# Design review: a nanobody against a DUF3055 protein

The target was a DUF3055 domain-containing protein from Paenibacillaceae.

Target sequence: MFEHLYDEAEQANVNFIGCISERARYDFSIIYSKHFFGKPLVVCMQTGRSGVVGVEDLDNVDYIQNMFHITDSKIGEDLAALLKLRISGVGMTDQY

Starting nanobody: DVQLVESGGGLVQPGGSLRLSCAASGFTSSIKVMGWFRQAPGKEREFIGAINLGGGYPYYAVSEKGRFTISRDNSKNTLYLQMNSLRPEDTAVYYCAAKNPDDGYIDPEDYDYWGQGTLVTVSS

A model of the two together, with the target as the first chain:
Amino acid sequence: MFEHLYDEAEQANVNFIGCISERARYDFSIIYSKHFFGKPLVVCMQTGRSGVVGVEDLDNVDYIQNMFHITDSKIGEDLAALLKLRISGVGMTDQY
Amino acid sequence: DVQLVESGGGLVQPGGSLRLSCAASGFTSSIKVMGWFRQAPGKEREFIGAINLGGGYPYYAVSEKGRFTISRDNSKNTLYLQMNSLRPEDTAVYYCAAKNPDDGYIDPEDYDYWGQGTLVTVSS
Repeated sequence: MFEHLYDEAEQANVNFIGCISERARYDFSIIYSKHFFGKPLVVCMQTGRSGVVGVEDLDNVDYIQNMFHITDSKIGEDLAALLKLRISGVGMTDQY
Repeated sequence: DVQLVESGGGLVQPGGSLRLSCAASGFTSSIKVMGWFRQAPGKEREFIGAINLGGGYPYYAVSEKGRFTISRDNSKNTLYLQMNSLRPEDTAVYYCAAKNPDDGYIDPEDYDYWGQGTLVTVSS
């Protein structure tokens, strides 16, 4: 039997980014919530994998590849760069 | 061993609709993604769309512009392709495919299991 520690609701900003090439299709949900303290939760729709991702994490392509189970390093580089353009301005300025 | 069987192909007039089915059997716990491809005469196999069996999120090739919808039943063993507003250029053999890695790769070579195909002909 589980008991509540909290049960809250909030309105949150969510960005959806989809990208496709001849090699692969990847879609991400980027969720900005007070629960993540200035870093968004990024969800990969193809794999269901997620993680809280800050700008510094996006400089580490291997980390991004492991997080989202991306095996091709070129795809990993491209996706990390795409996410970095989207996240960098928000993740650096919000602290709640 | 996984086996895929497509059905529902046939002759349809332009503007019409068809629903294709793909029944999966055998060792289906080993697959994470199912998808649809097609091959028009004289052309290579073309990705249409796929769905993650764990999360149920369908995704598509850009060219379909919402005319095709991928879904599956509650058993997770049957995949559907609903095709609306069909055009003569949609004439092709339609293939169901499946793979183990739950990645976003869309090349035919990334898919491990294939059905025999079902022919869809769109003609007046």

The target's site comprised a strand-and-loop stretch from I20 to D27, a second from C44 to R49, and loop residues I70 to D72 with helical I75. The nanobody engaged it mainly through CDR2 and CDR3. Numbering is sequential along each chain.

All structures and binding outcomes were computed, not measured. Each variant was built on and compared with the incumbent, the best design so far.

## 1. Y57→H and Y105→H

In silico, Y57→H with Y105→H lowered affinity. Y57 in CDR2 had rested against target D27 and M45, while Y105 in CDR3 had contacted target R23, A24 and I75 and hydrogen-bonded to T71 and D72. The variant could not be placed reliably, leaving the cause unresolved.

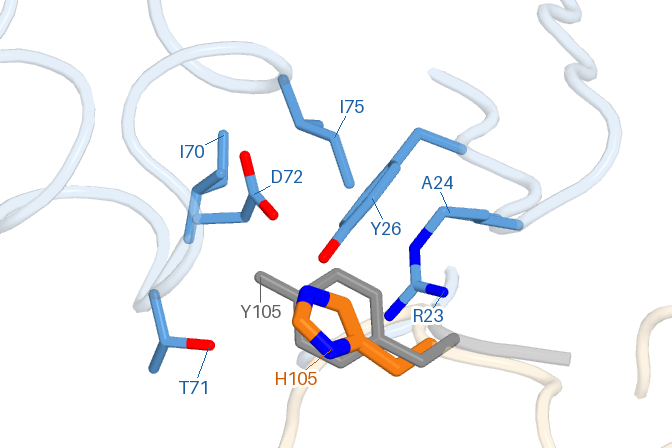
Y105→H near target R23, A24, T71 and I75, with the old side chain gray, the new one orange and target residues blue. Each close-up shows one of several predicted models, with close polar atoms joined by dashes; only those that persist from model to model count as bonds in the text.

## 2. Y57→D

Taken on its own, Y57→D appeared to disfavor modelled binding. No dependable pose emerged, but aspartate plausibly gave up the ring's contact with target M45 and brought a negative charge toward D27.

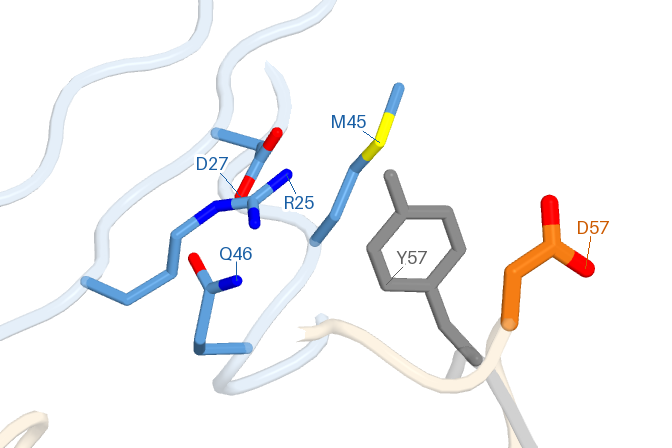
Y57→D laid onto the incumbent's pose, near target D27 and M45.

## 3. G104→N

The prediction for G104→N was better binding, making it the incumbent. This CDR3 position kept its backbone pairing with target R25, while the new side chain met Y26 and hydrogen-bonded to Q46 and the R25 backbone. These additions probably outweighed a lost backbone bond to Y26. Binder D102 also traded its salt bridge with target R49 for a backbone hydrogen bond.

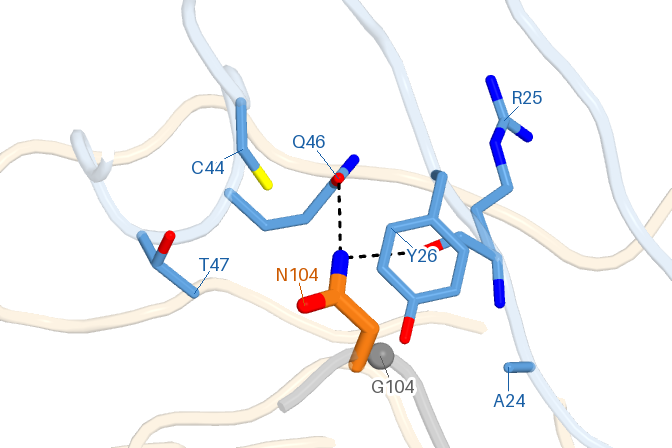
G104→N among target R25, Y26 and Q46.

## 4. N104→W and Y105→D

With N104→W and Y105→D, recognition was predicted to deteriorate sharply. The swaps removed the amide that bonded to target R25 and Q46 and the ring that lay against A24 and I75. The resulting complex was too uncertain to show what replaced those contacts.

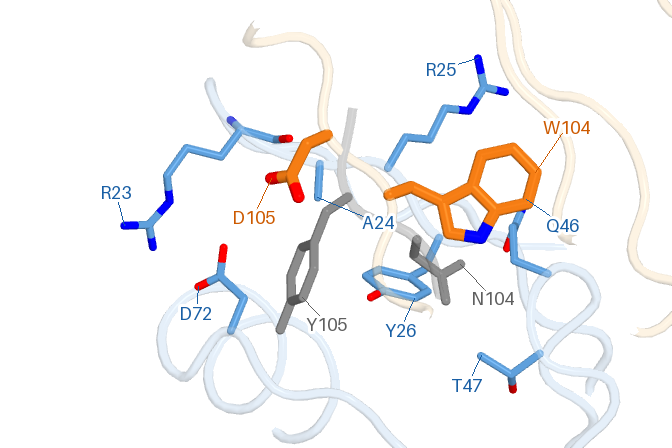
N104→W and Y105→D near target R25, Y26, Q46 and D72.

## 5. N104→F and D110→Q

Relative to the incumbent, N104→F with D110→Q made the computed interaction much weaker. No trustworthy pose resulted. Losing the amide's hydrogen bonds, losing binder D110's salt bridge to target R23, or both could have been responsible.

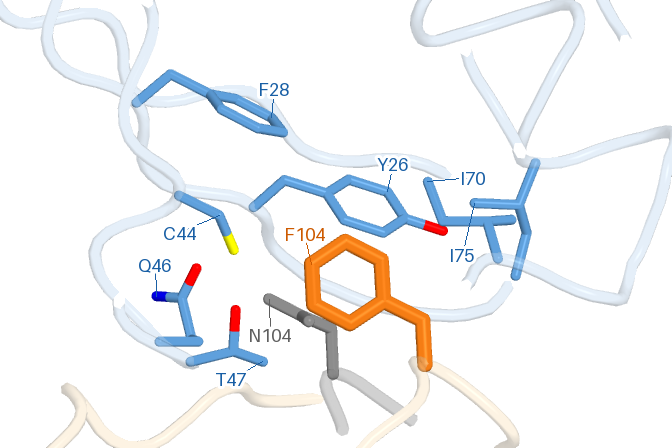
N104→F near target Y26, F28, C44 and Q46.

## 6. Y105→N and D107→T

In silico, Y105→N with D107→T left affinity about the same, and the incumbent stayed. N105 only grazed the tyrosine's former partners, and T107 touched target R23 without the old salt bridge. New contacts elsewhere may have compensated: binder D102 engaged target R49 through a salt bridge and H69 through a hydrogen bond, and binder D103 bonded to target T71.

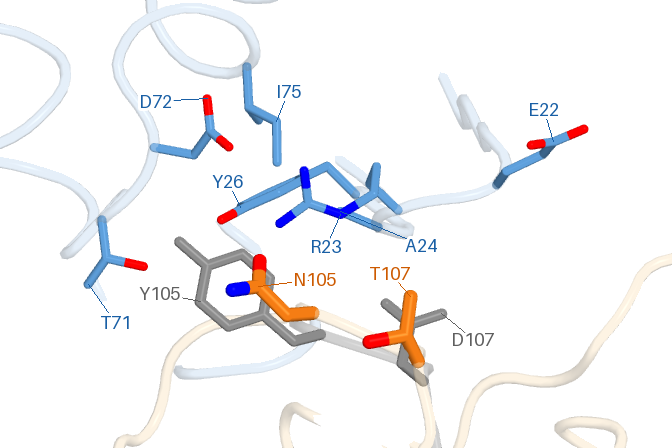
Y105→N and D107→T near target R23, A24, T71 and I75.

## 7. D102→N and D107→R

Taken together, D102→N and D107→R appeared to favor modelled binding, and both were carried forward. N102 added a hydrogen bond to the backbone of target T47. R107 gave up the salt bridge to target R23 and lay along E22 and R23, where the glutamate may have suited its positive charge. Neither swap was tested alone.

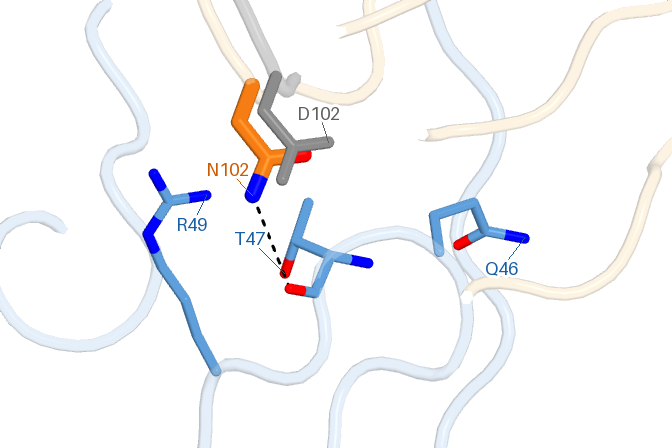
D102→N beside target Q46, T47 and R49.

## 8. G56→Y and Y59→Q

The prediction for G56→Y with Y59→Q was worse binding. In CDR2, Y56 gained packing and a backbone hydrogen bond with target M45, and Q59 still touched target R25 and Q46. Binder N102 lost its bond to target T47, but binder Y57 gained contacts, so the decline had no clear explanation.

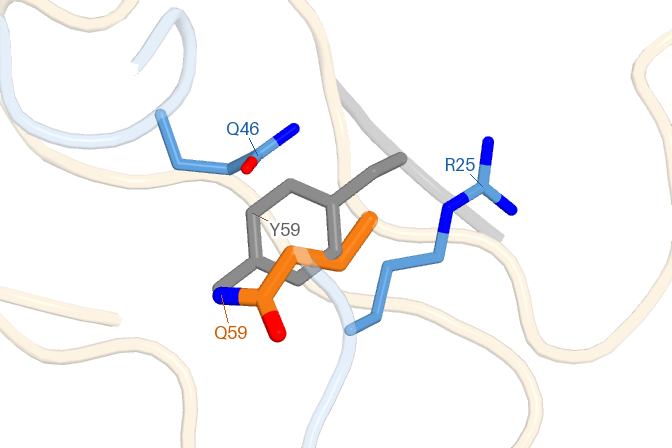
Y59→Q beside target R25 and Q46.

## 9. I106→E

With I106→E, recognition was predicted to deteriorate severely. The CDR3 isoleucine had nestled against target I20, E22, R23 and A24, pairing its backbone with that of R23. The variant's placement was uncertain, but a carboxylate probably suited this partly nonpolar patch poorly, especially beside E22.

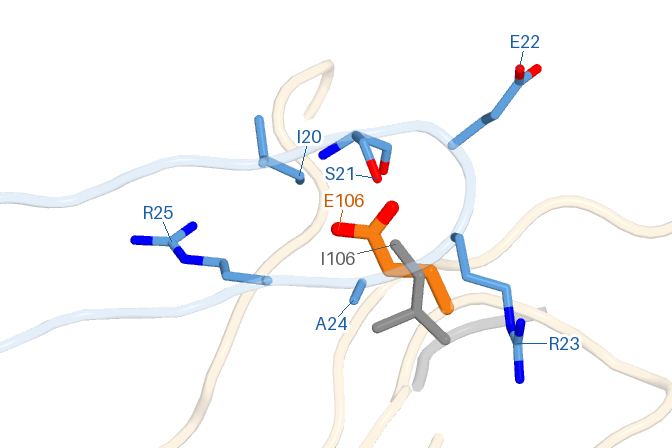
I106→E laid onto the incumbent's pose, near target I20, E22, R23 and A24.

## 10. I106→W and R107→D

Against the incumbent, I106→W with R107→D made the computed interaction far weaker. W106 kept the isoleucine's partners, reached target R25 and bonded to the E22 backbone, while D107 restored the salt bridge to target R23. These contacts did not explain the loss, though the bulky indole may have fitted awkwardly.

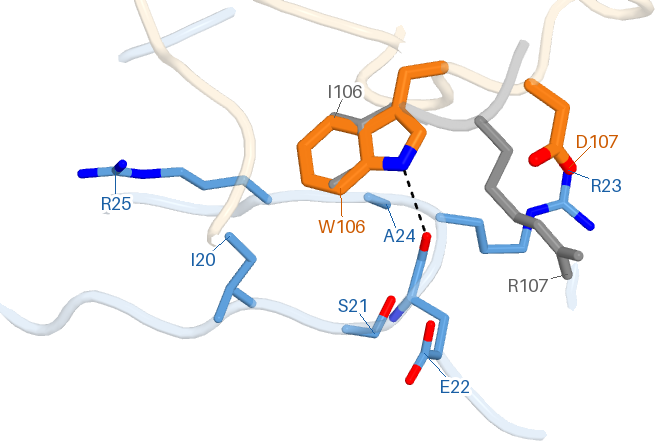
I106→W and R107→D along target I20 to R25.

## 11. N52→F and N102→E

In silico, N52→F with N102→E lowered affinity greatly. F52 in CDR2 touched target T47 as well as Q46. E102 formed a salt bridge with target R49 but lost the hydrogen bonds to T47 and R49. Those losses may have mattered, although the phenylalanine could equally have been responsible.

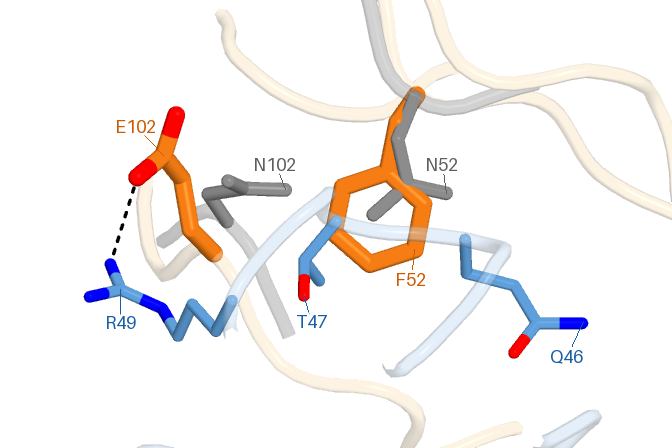
N52→F and N102→E around target Q46, T47 and R49.

## 12. Y57→M and N104→D

Taken together, Y57→M and N104→D appeared to disfavor modelled binding strongly. Y57 had only brushed target M45 in the incumbent, whereas N104 had bonded to target R25 and Q46. Aspartate's side chain cannot donate a hydrogen bond to a backbone carbonyl, a possible cause that the paired swaps and unreliable pose left unconfirmed.

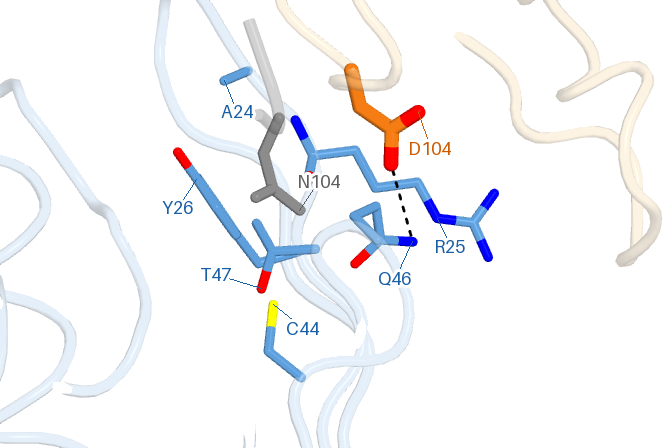
N104→D among target R25, Y26 and Q46.

## 13. D110→G

For D110→G, the prediction was worse binding. Glycine made no lasting contact where aspartate had formed a salt bridge with target R23, and binder Y105 lost touch with target A24. This single swap suggested that the charge pair helped, perhaps also by steadying CDR3.

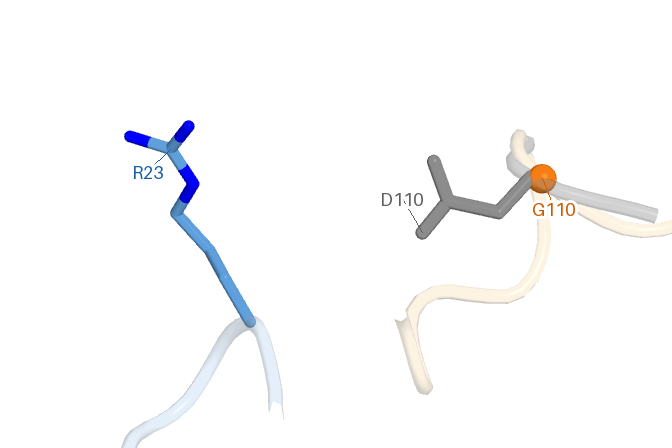
D110→G near target R23.

## 14. N104→L and Y105→E

With N104→L and Y105→E, recognition was expected to deteriorate steeply. L104 preserved the backbone pairing with target R25 but could not make the amide's hydrogen bonds. E105 retained only target I75 among the tyrosine's packing partners and sat near the like-charged D72. Binder N102 also lost its hold on target T47. Missing bonds and repulsion may both have contributed.

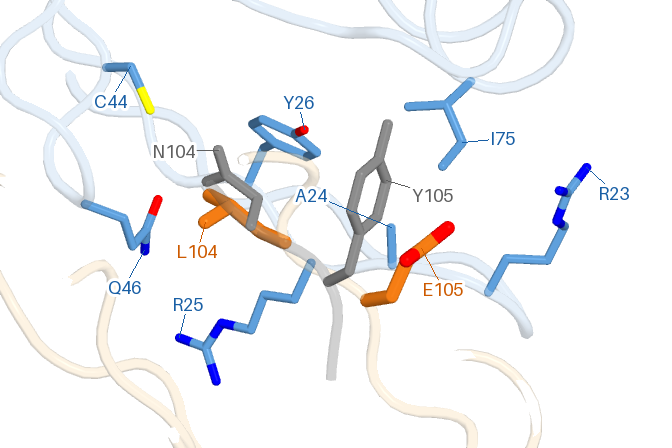
N104→L and Y105→E near target R25, Y26, Q46 and I75.

## 15. N102→I and N104→T

Compared with the incumbent, N102→I with N104→T made the predicted interaction much weaker. Branched side chains replaced the amides that had bonded to target T47, R25 and Q46. They may have been unable to reproduce that network, but no credible pose was available to check.

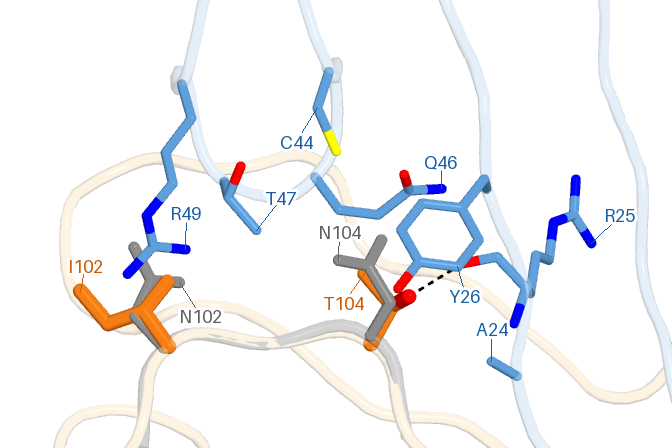
N102→I and N104→T near target R25, Q46, T47 and R49.

## 16. G55→T and N102→D

In silico, G55→T with N102→D raised affinity, and both swaps were kept. Where glycine had made no stable contact, T55 in CDR2 leaned on target Q46 and T47 and bonded to the Q46 backbone. D102 exchanged its contacts with target T47 for a salt bridge with R49. Binder N52 and Y57 gained hydrogen bonds to target Q46 and D27, respectively, suggesting a better-seated CDR2, though neither swap could be credited alone.

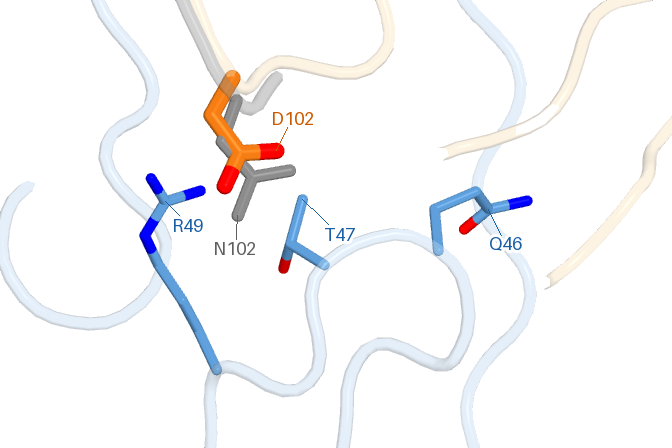
N102→D beside target Q46, T47 and R49.

## The resulting design and the target's preferences

Variant 16 was the best overall, with a confidently modelled interface and far better predicted binding than the start. It carried G55→T, G104→N and D107→R, with position 102 back at aspartate.

Final nanobody: DVQLVESGGGLVQPGGSLRLSCAASGFTSSIKVMGWFRQAPGKEREFIGAINLGTGYPYYAVSEKGRFTISRDNSKNTLYLQMNSLRPEDTAVYYCAAKNPDDNYIRPEDYDYWGQGTLVTVSS

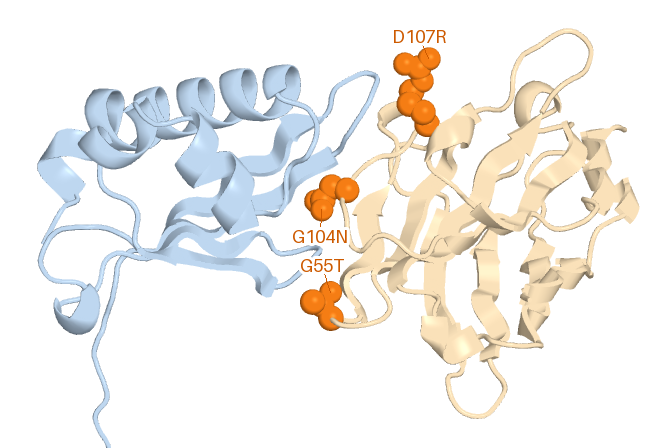
The final complex, with the target pale blue, the binder pale orange and side chains that differ from the start as orange spheres.

The predictions favored a CDR3 whose backbone paired with target R23 and R25. Single swaps supported asparagine at binder 104 for hydrogen bonding, a compact hydrophobic isoleucine at 106, and an acidic residue at 110 facing target R23. The best design also had aspartate at 102, tyrosine at 105 and arginine at 107, but these rested on paired swaps, and asparagine was tolerated at both 102 and 105.

In CDR2, the predictions favored tyrosine at 57 against target D27 and M45 and, less certainly, tyrosine at 59 and small polar residues at 52 and 55 around target Q46. They disfavored acids at binder 57 and 106 and glycine at 110. Every variant that replaced N104, put an acid at 105, or placed an aromatic at 52 or 106 was also predicted to bind far worse, although each carried a second swap.